# Reshaping a nanobody against a Moritella STAS domain

The target is a STAS domain-containing protein from Moritella, possibly just one domain of it. No assay stands behind what follows: structures and effects on binding are all computed.

Target sequence: MEQSPITMELGEKIDITAIATLKTTLAQLPINAEPQLLDASHVTHIDSASCQLFYAYAQHLAIHNTTLVFLSPSDKFMAVVKALGFDTDFNYASM

Starting nanobody: QVQLVETGGGLVQAGGSLRLSCAASGRTVSALAMAWFRQAPGTEREFVALILRRGYTNYADSVKGRFVISRDNDKNMAYLQMNSLKSEDTAIYYCGASDGKGGFVSYLPETYDYWGQGTQVTVSS

In silico complex, binder last:
Amino acid sequence: MEQSPITMELGEKIDITAIATLKTTLAQLPINAEPQLLDASHVTHIDSASCQLFYAYAQHLAIHNTTLVFLSPSDKFMAVVKALGFDTDFNYASM
Amino acid sequence: QVQLVETGGGLVQAGGSLRLSCAASGRTVSALAMAWFRQAPGTEREFVALILRRGYTNYADSVKGRFVISRDNDKNMAYLQMNSLKSEDTAIYYCGASDGKGGFVSYLPETYDYWGQGTQVTVSS
């Protein structure tokens, strides 16, 4: 079994100031049968706009029969995602 | 502020090997996500390889199996070992880095905040 490579490493602060670049980058990622793996282990701040963008991307991937997976999400990442109501909309894994 | 200086470029015959070095200052390389990009005349800067802060690596399909990215925390260096070189590998090679304080890093050059000046690699047939 081949392990999918990490697609992206999220920085400490993911908020509206990074949204345009994040949207452009996600749109350019190849979509194949393998999951899109995003390392969320360093995140200390994420806002609602960023969560909404990730949700839209996850739905886009689902149309193409693949998934978005947050790797080793930090406690801060999970606390915000849960508080905003997105926690059951995303997939998570440890690495 | 992070400063990056590439060395190790040069002229090499097809099938040969080179190791590029990227000396970092201002920050330890273990706290940086780092990548190598390259640019041939008339083209855009192309992703080659990355190494994330937790040590995970990824490669462009065109170099996978031939190139190896690594880092040495003691010397505060990142490296690109280039084997089985082809004429298509001729380019200026750039080292890029992000300290991860904001945004993200991927295989797009605009996701990296710091850049070296580049080092020329020329592969002759």

Numbering is sequential along each chain, with no antibody scheme applied.

The nanobody sits on the target through two loops. In CDR2, L52 lies against target I6 and E9, while R53 and R54 form salt bridges with target E9 and D39, respectively. Y56 and N58 reach toward the ends of the target chain.

CDR3 runs along the target's E9–K13 segment, making backbone hydrogen bonds through G100, K101, G103 and V105. Its F104 nestles between target M8 and L10, on a strand, and the helical residues T21, L22 and T25. Binder Y107 and L108 cover the end of that helix and the following loop.

Each candidate is built on the baseline, the best design so far, and compared with it.

## 1. R53P and Y107R

R53 in CDR2 holds target E9 by a salt bridge and a backbone hydrogen bond, and also touches H42. Y107 in CDR3 rests on target L29 and P30. In the prediction, the pair appears severely detrimental to binding.

The complex no longer has a reliable pose. Proline removes a positive charge and a backbone NH, while arginine brings charge to a nonpolar patch. Either could be responsible.

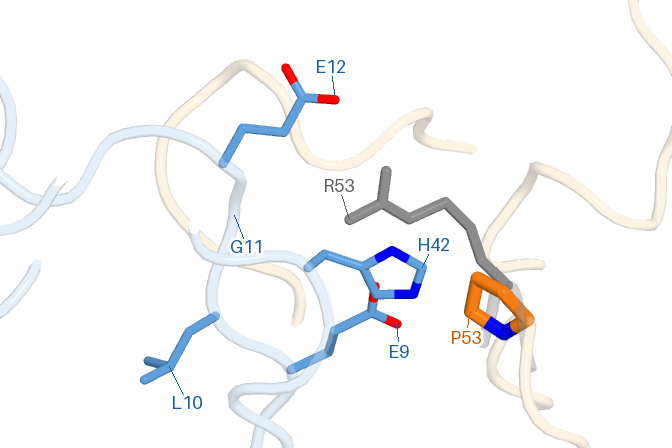
R53P near target E9, G11, E12 and H42, with the old side chain gray, the new one orange and target residues blue, as in all the close-ups. In every panel, a dashed line is a polar contact in that particular model; the description keeps to bonds found in a majority of the models.

## 2. G103K

G103 in CDR3 hydrogen-bonds, backbone to backbone, with target G11 and K13. G103K, applied to this binder, is predicted to yield a much looser binder of the target.

No dependable placement emerges. Such a close approach probably leaves little room for a side chain, and lysine also brings positive charge toward target K13.

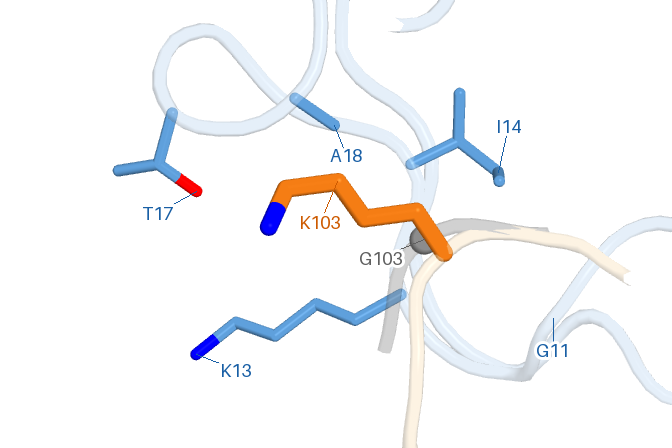
G103K beside target G11, K13, I14, T17 and A18.

## 3. T111I

T111, late in CDR3, only grazes target T25. If T111I is made, predicted binding is likely to be far poorer.

The pose becomes uncertain, which so slight a contact does not explain. Perhaps the threonine hydroxyl helps hold the loop's shape.

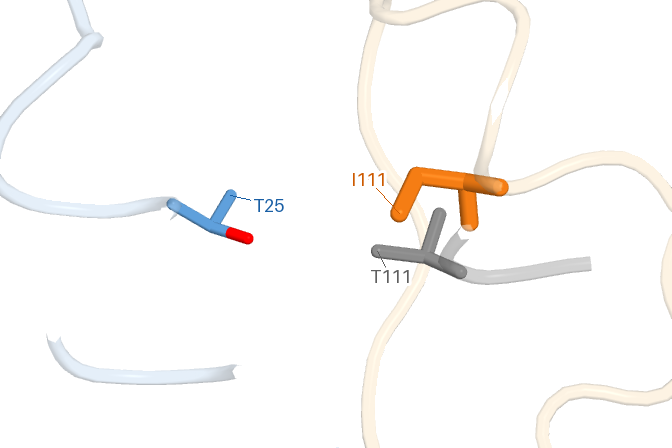
T111I near target T25.

## 4. Y59F and L108Y

Y59 in CDR2 has no consistent target contact, while L108 in CDR3 lies against the helical target residues T25 and Q28. The variant's modelled grip on the target is much tighter than before, and it becomes the baseline.

Y108 keeps the leucine's contacts and adds a hydrogen bond to the backbone of target Q28; F59 stays clear. Binder S106 and Y107 pick up target T7, though R54 loses its bridge to target D39, and R54 and Y56 lose their bonds to target M95. A ring that covers the helix end while offering a hydroxyl is a plausible explanation, but the two mutations are not tested separately.

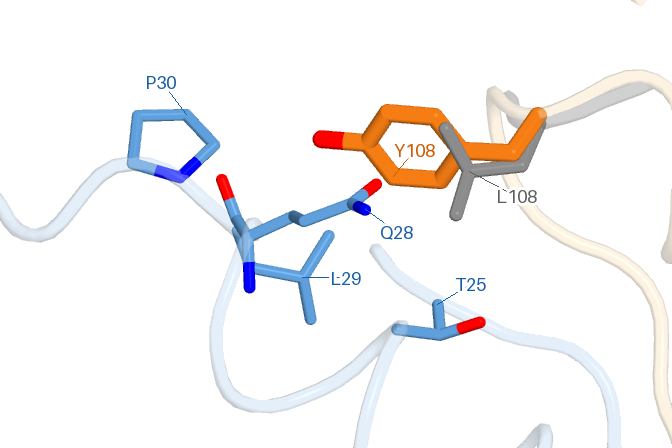
L108Y beside target T25, Q28, L29 and P30.

## 5. G102D and V105M

In CDR3, G102 brushes target E12 and K13, and V105 both leans on target E9 and pairs with its backbone. These mutations yield a binder that, compared to the baseline, is predicted to grip the target less firmly, so neither is kept.

M105 retains the valine's contacts, and D102 only skims target G11 and K13. Binder R53 gains a salt bridge to target E12 and R54 a bond to S72, while Y108 stops packing against target Q28. Methionine may support a strand conformation less well than valine, but the contacts single out no cause.

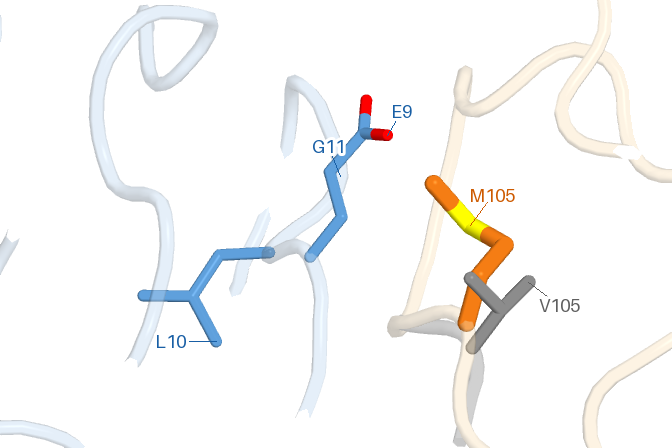
V105M alongside target E9, L10 and G11.

## 6. R53L and N58F

Two changes are made in CDR2: R53L, at the salt bridge to target E9, and N58F, where asparagine touches target P5. The predicted outcome for binding is a steep decline.

The model cannot settle on a pose. Both candidates lacking R53 fare badly, suggesting that its charge matters beside the acidic target residues E9 and E12, though each carries a second mutation.

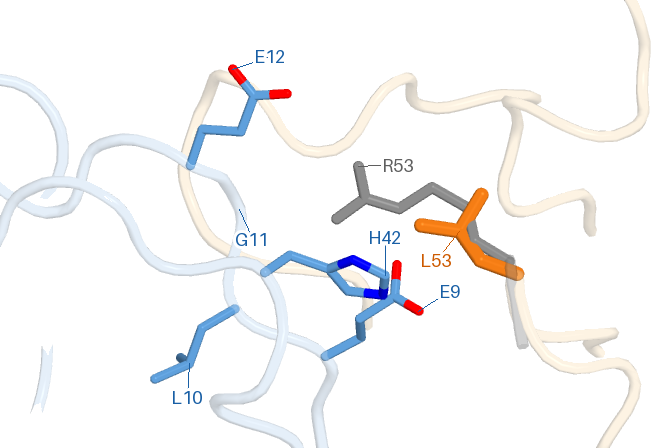
R53L, with the variant laid onto the earlier design's pose, near target E9, G11, E12 and H42.

## 7. L52F and Y107F

L52 in CDR2 contacts target I6 and E9, while Y107 in CDR3 now rests on target T7 and L29. The pair appears beneficial to predicted binding and joins the baseline.

F52 extends its reach to target M8, and F107 keeps the tyrosine's contacts without a hydroxyl. Binder R54 regains target D39 and M95 and bonds to S72, while N58 leaves target P5. Fuller nonpolar coverage of the strand may explain the gain, though neither mutation can take sole credit.

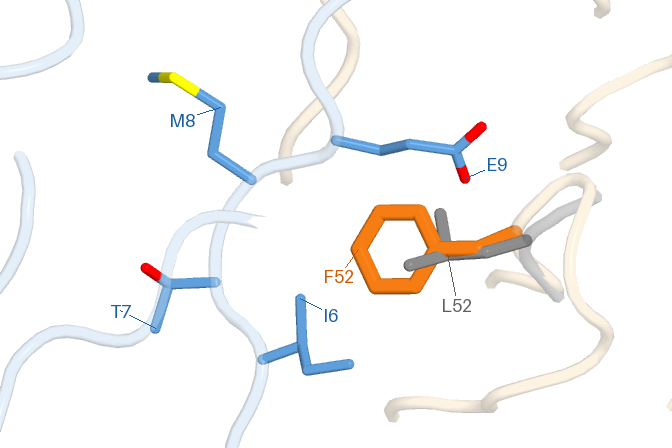
L52F against target I6, T7, M8 and E9.

## 8. F52N

F52 in CDR2 spans target I6, M8 and E9. Applying F52N to this binder is expected to yield a far looser binder of the target.

N52 hydrogen-bonds to target E9 and D39 but loses M8, and binder residues 56–58 rearrange their contacts with the target's N-terminal tail. The new bonds probably do little more than replace bonds to water, and fail to repay the lost hydrophobic packing.

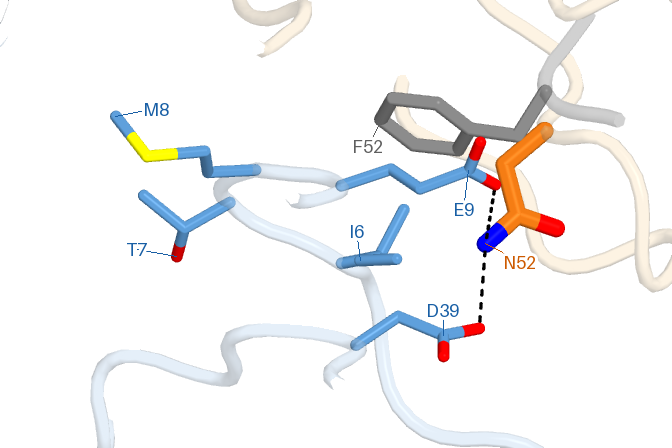
F52N among target I6, M8, E9 and D39.

## 9. G100A and G102V

In CDR3, G100 pairs with the backbone of target E12, and G102 lightly touches target G11, E12 and K13. With both mutations, computed binding is likely to be comparable, so the baseline stands.

A100 preserves the backbone bond and V102 settles against target K13. Binder V105 loses its packing against target E9, and N58 its bond to target Q3. Both glycine sites seem to have room for a modest side chain.

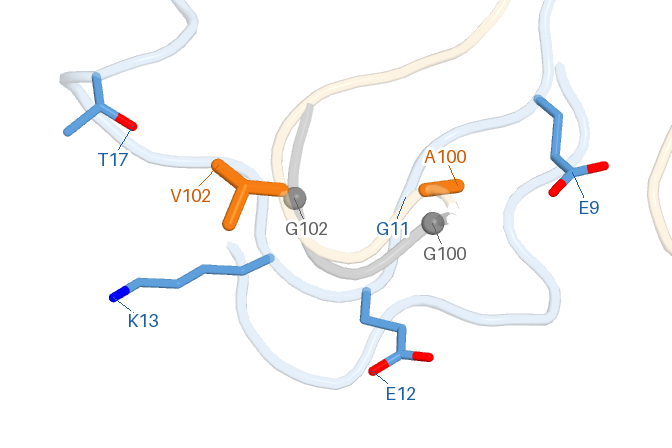
G100A and G102V near target G11, E12 and K13.

## 10. K101H

K101 in CDR3 makes a backbone hydrogen bond with target K13. The K101H variant's predicted grip is no tighter or looser than before, and lysine stays.

H101 merely brushes target E12. Neither it nor binder G103 now bonds to target K13, and binder T57 releases target E2. This edge of the backbone pairing can apparently fray at little cost.

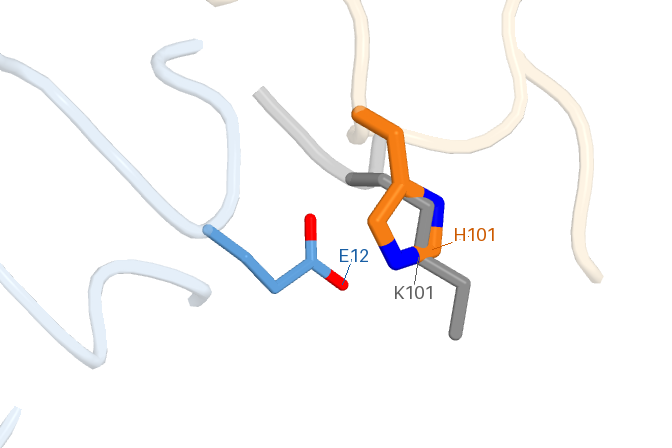
K101H near target E12.

## 11. N58T and F59M

In CDR2, N58 now hydrogen-bonds to target Q3, S4 and I6, while F59 touches target M1 and bonds to Q3 through its backbone. The mutations yield a binder expected to grip just as firmly as the baseline, which is retained.

T58 keeps only the bond to target I6, M59 has no lasting contact, and binder T57 lets go of target E2 and S4. The target's tail is probably flexible, which would make contacts with it worth little.

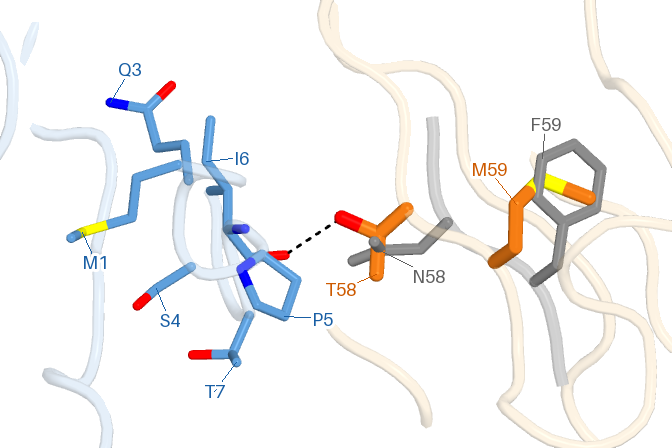
N58T and F59M beside target M1, Q3, S4 and I6.

## 12. F52P and V105T

The binder changes at F52, which covers target I6, M8 and E9, and at V105, which pairs with the E9 backbone. The computed outcome for binding is a sharp decline.

No trustworthy pose results. Proline removes the ring and may distort CDR2, while threonine keeps valine's shape but adds polarity. Given F52N, position 52 is the likelier cause, although this pair cannot prove it.

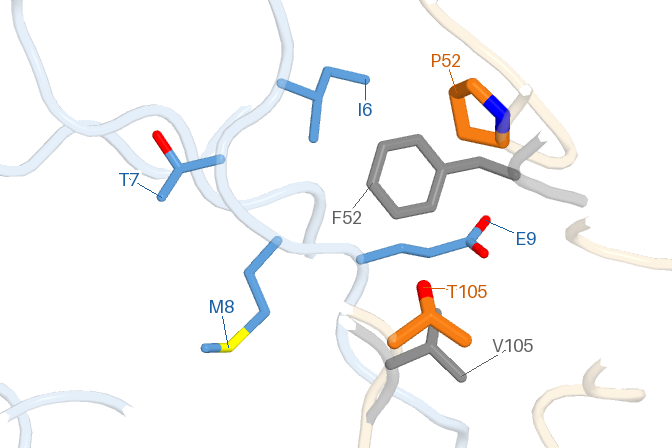
F52P and V105T with target I6, T7, M8 and E9.

## 13. G100D and F104L

In CDR3, G100 bonds to the backbone of target E12, and F104 fills the hollow lined by target M8, L10, T21, L22 and T25. Together the mutations appear strongly detrimental to modelled binding.

The nanobody cannot be placed with confidence. Leucine may underfill the hollow, aspartate may be repelled by target E12, or both.

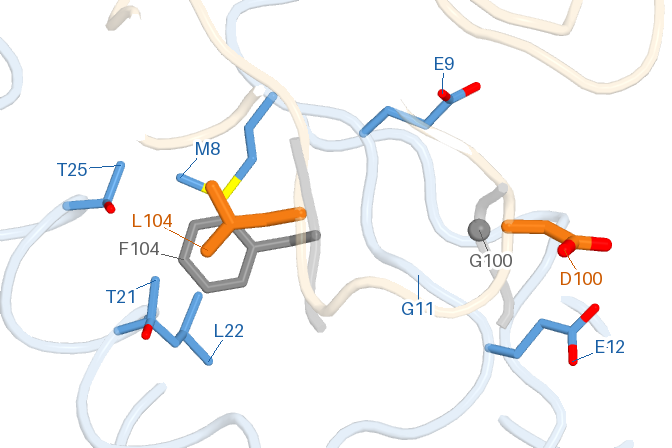
F104L and G100D with target M8, E12, T21, L22 and T25.

## 14. F59N

F59 in CDR2 lies against target M1 and makes a backbone hydrogen bond to target Q3. F59N, applied to this binder, yields a predicted equivalent of the baseline and is not adopted.

N59 keeps that bond but loses M1, and binder T57 and N58 shift their contacts with the tail. As with methionine here, the ring seems dispensable.

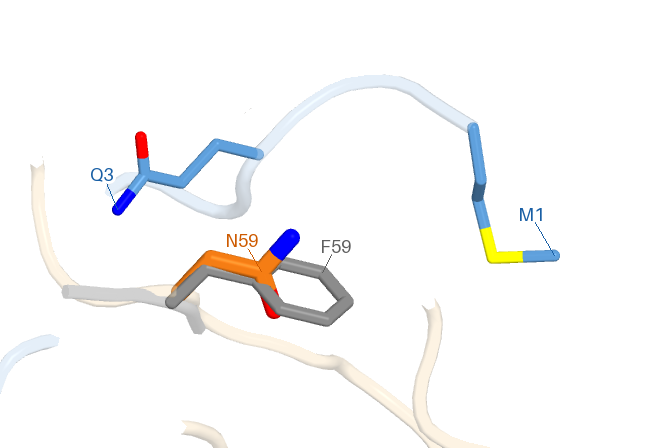
F59N beside target M1 and Q3.

## 15. G102E

G102 in CDR3 makes only glancing contact with target G11, E12 and K13. If G102E is made, binding is predicted to be better, and the mutation enters the baseline.

E102 lies against target K13. Binder R54 gains a backbone bond to target E9, while R53 stops packing against it. Charge complementarity with K13 may help, though no salt bridge is seen. Valine also reached K13 without a net gain, and the shorter aspartate hardly did, so length and charge may both count; each of those, however, came with another mutation.

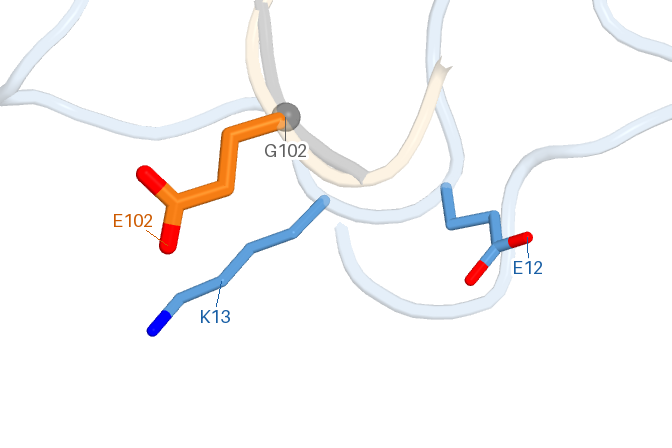
G102E beside target E12 and K13.

## 16. T57H

T57 in CDR2 hydrogen-bonds to the backbones of target E2 and S4. The T57H variant's computed grip is about the same as before, so threonine stays.

H57 keeps the backbone bond to target S4 and loses the one to E2, again suggesting that the tip of the tail contributes little.

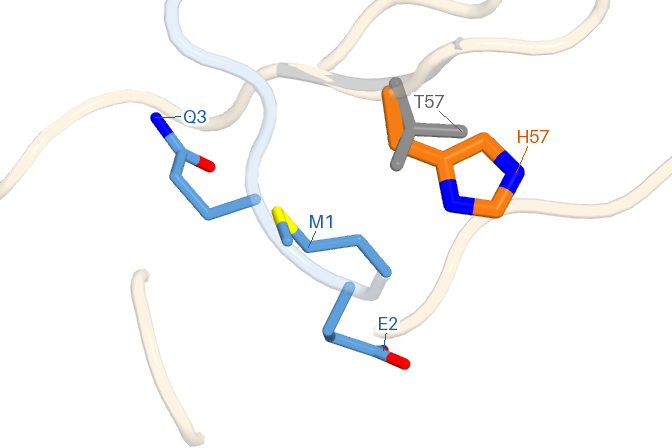
T57H near target M1, E2 and Q3.

## The resulting design

The best design is candidate 15, carrying L52F, Y59F, G102E, Y107F and L108Y. It has a confidently modelled interface and is predicted to bind far better than the starting nanobody.

Final sequence: QVQLVETGGGLVQAGGSLRLSCAASGRTVSALAMAWFRQAPGTEREFVALIFRRGYTNFADSVKGRFVISRDNDKNMAYLQMNSLKSEDTAIYYCGASDGKEGFVSFYPETYDYWGQGTQVTVSS

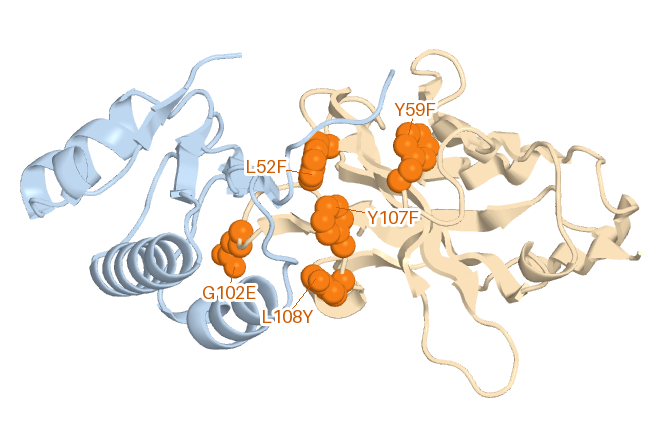
The whole final complex, with the target pale blue, the binder pale orange and side chains that differ from the start as orange spheres.

## What this target wants

The predictions favor a binder that follows the target's E9–K13 backbone and covers the neighboring nonpolar surface with aromatic rings. That means phenylalanine at binder position 52 against target I6 and M8, at 104 between strand and helix, and at 107 against target T7 and L29, with tyrosine at 108 bonding to target Q28. Only position 52 is probed by a single mutation; support for the others comes from contacts and paired changes.

The favored charges complement the target's: binder R53 by target E9 and E12, R54 by target D39, and E102 by target K13. Binder positions 57–59 and 101 tolerate the substitutions tried, apart from N58F, whose effect is entangled with R53L.

The clearest things to avoid are a small polar residue at 52, lysine in place of G103, and isoleucine in place of T111. Removing R53, shrinking F104 or putting an acid at 100 also looks risky. Extra hydrogen bonds are not expected to make up for lost hydrophobic packing on the strand.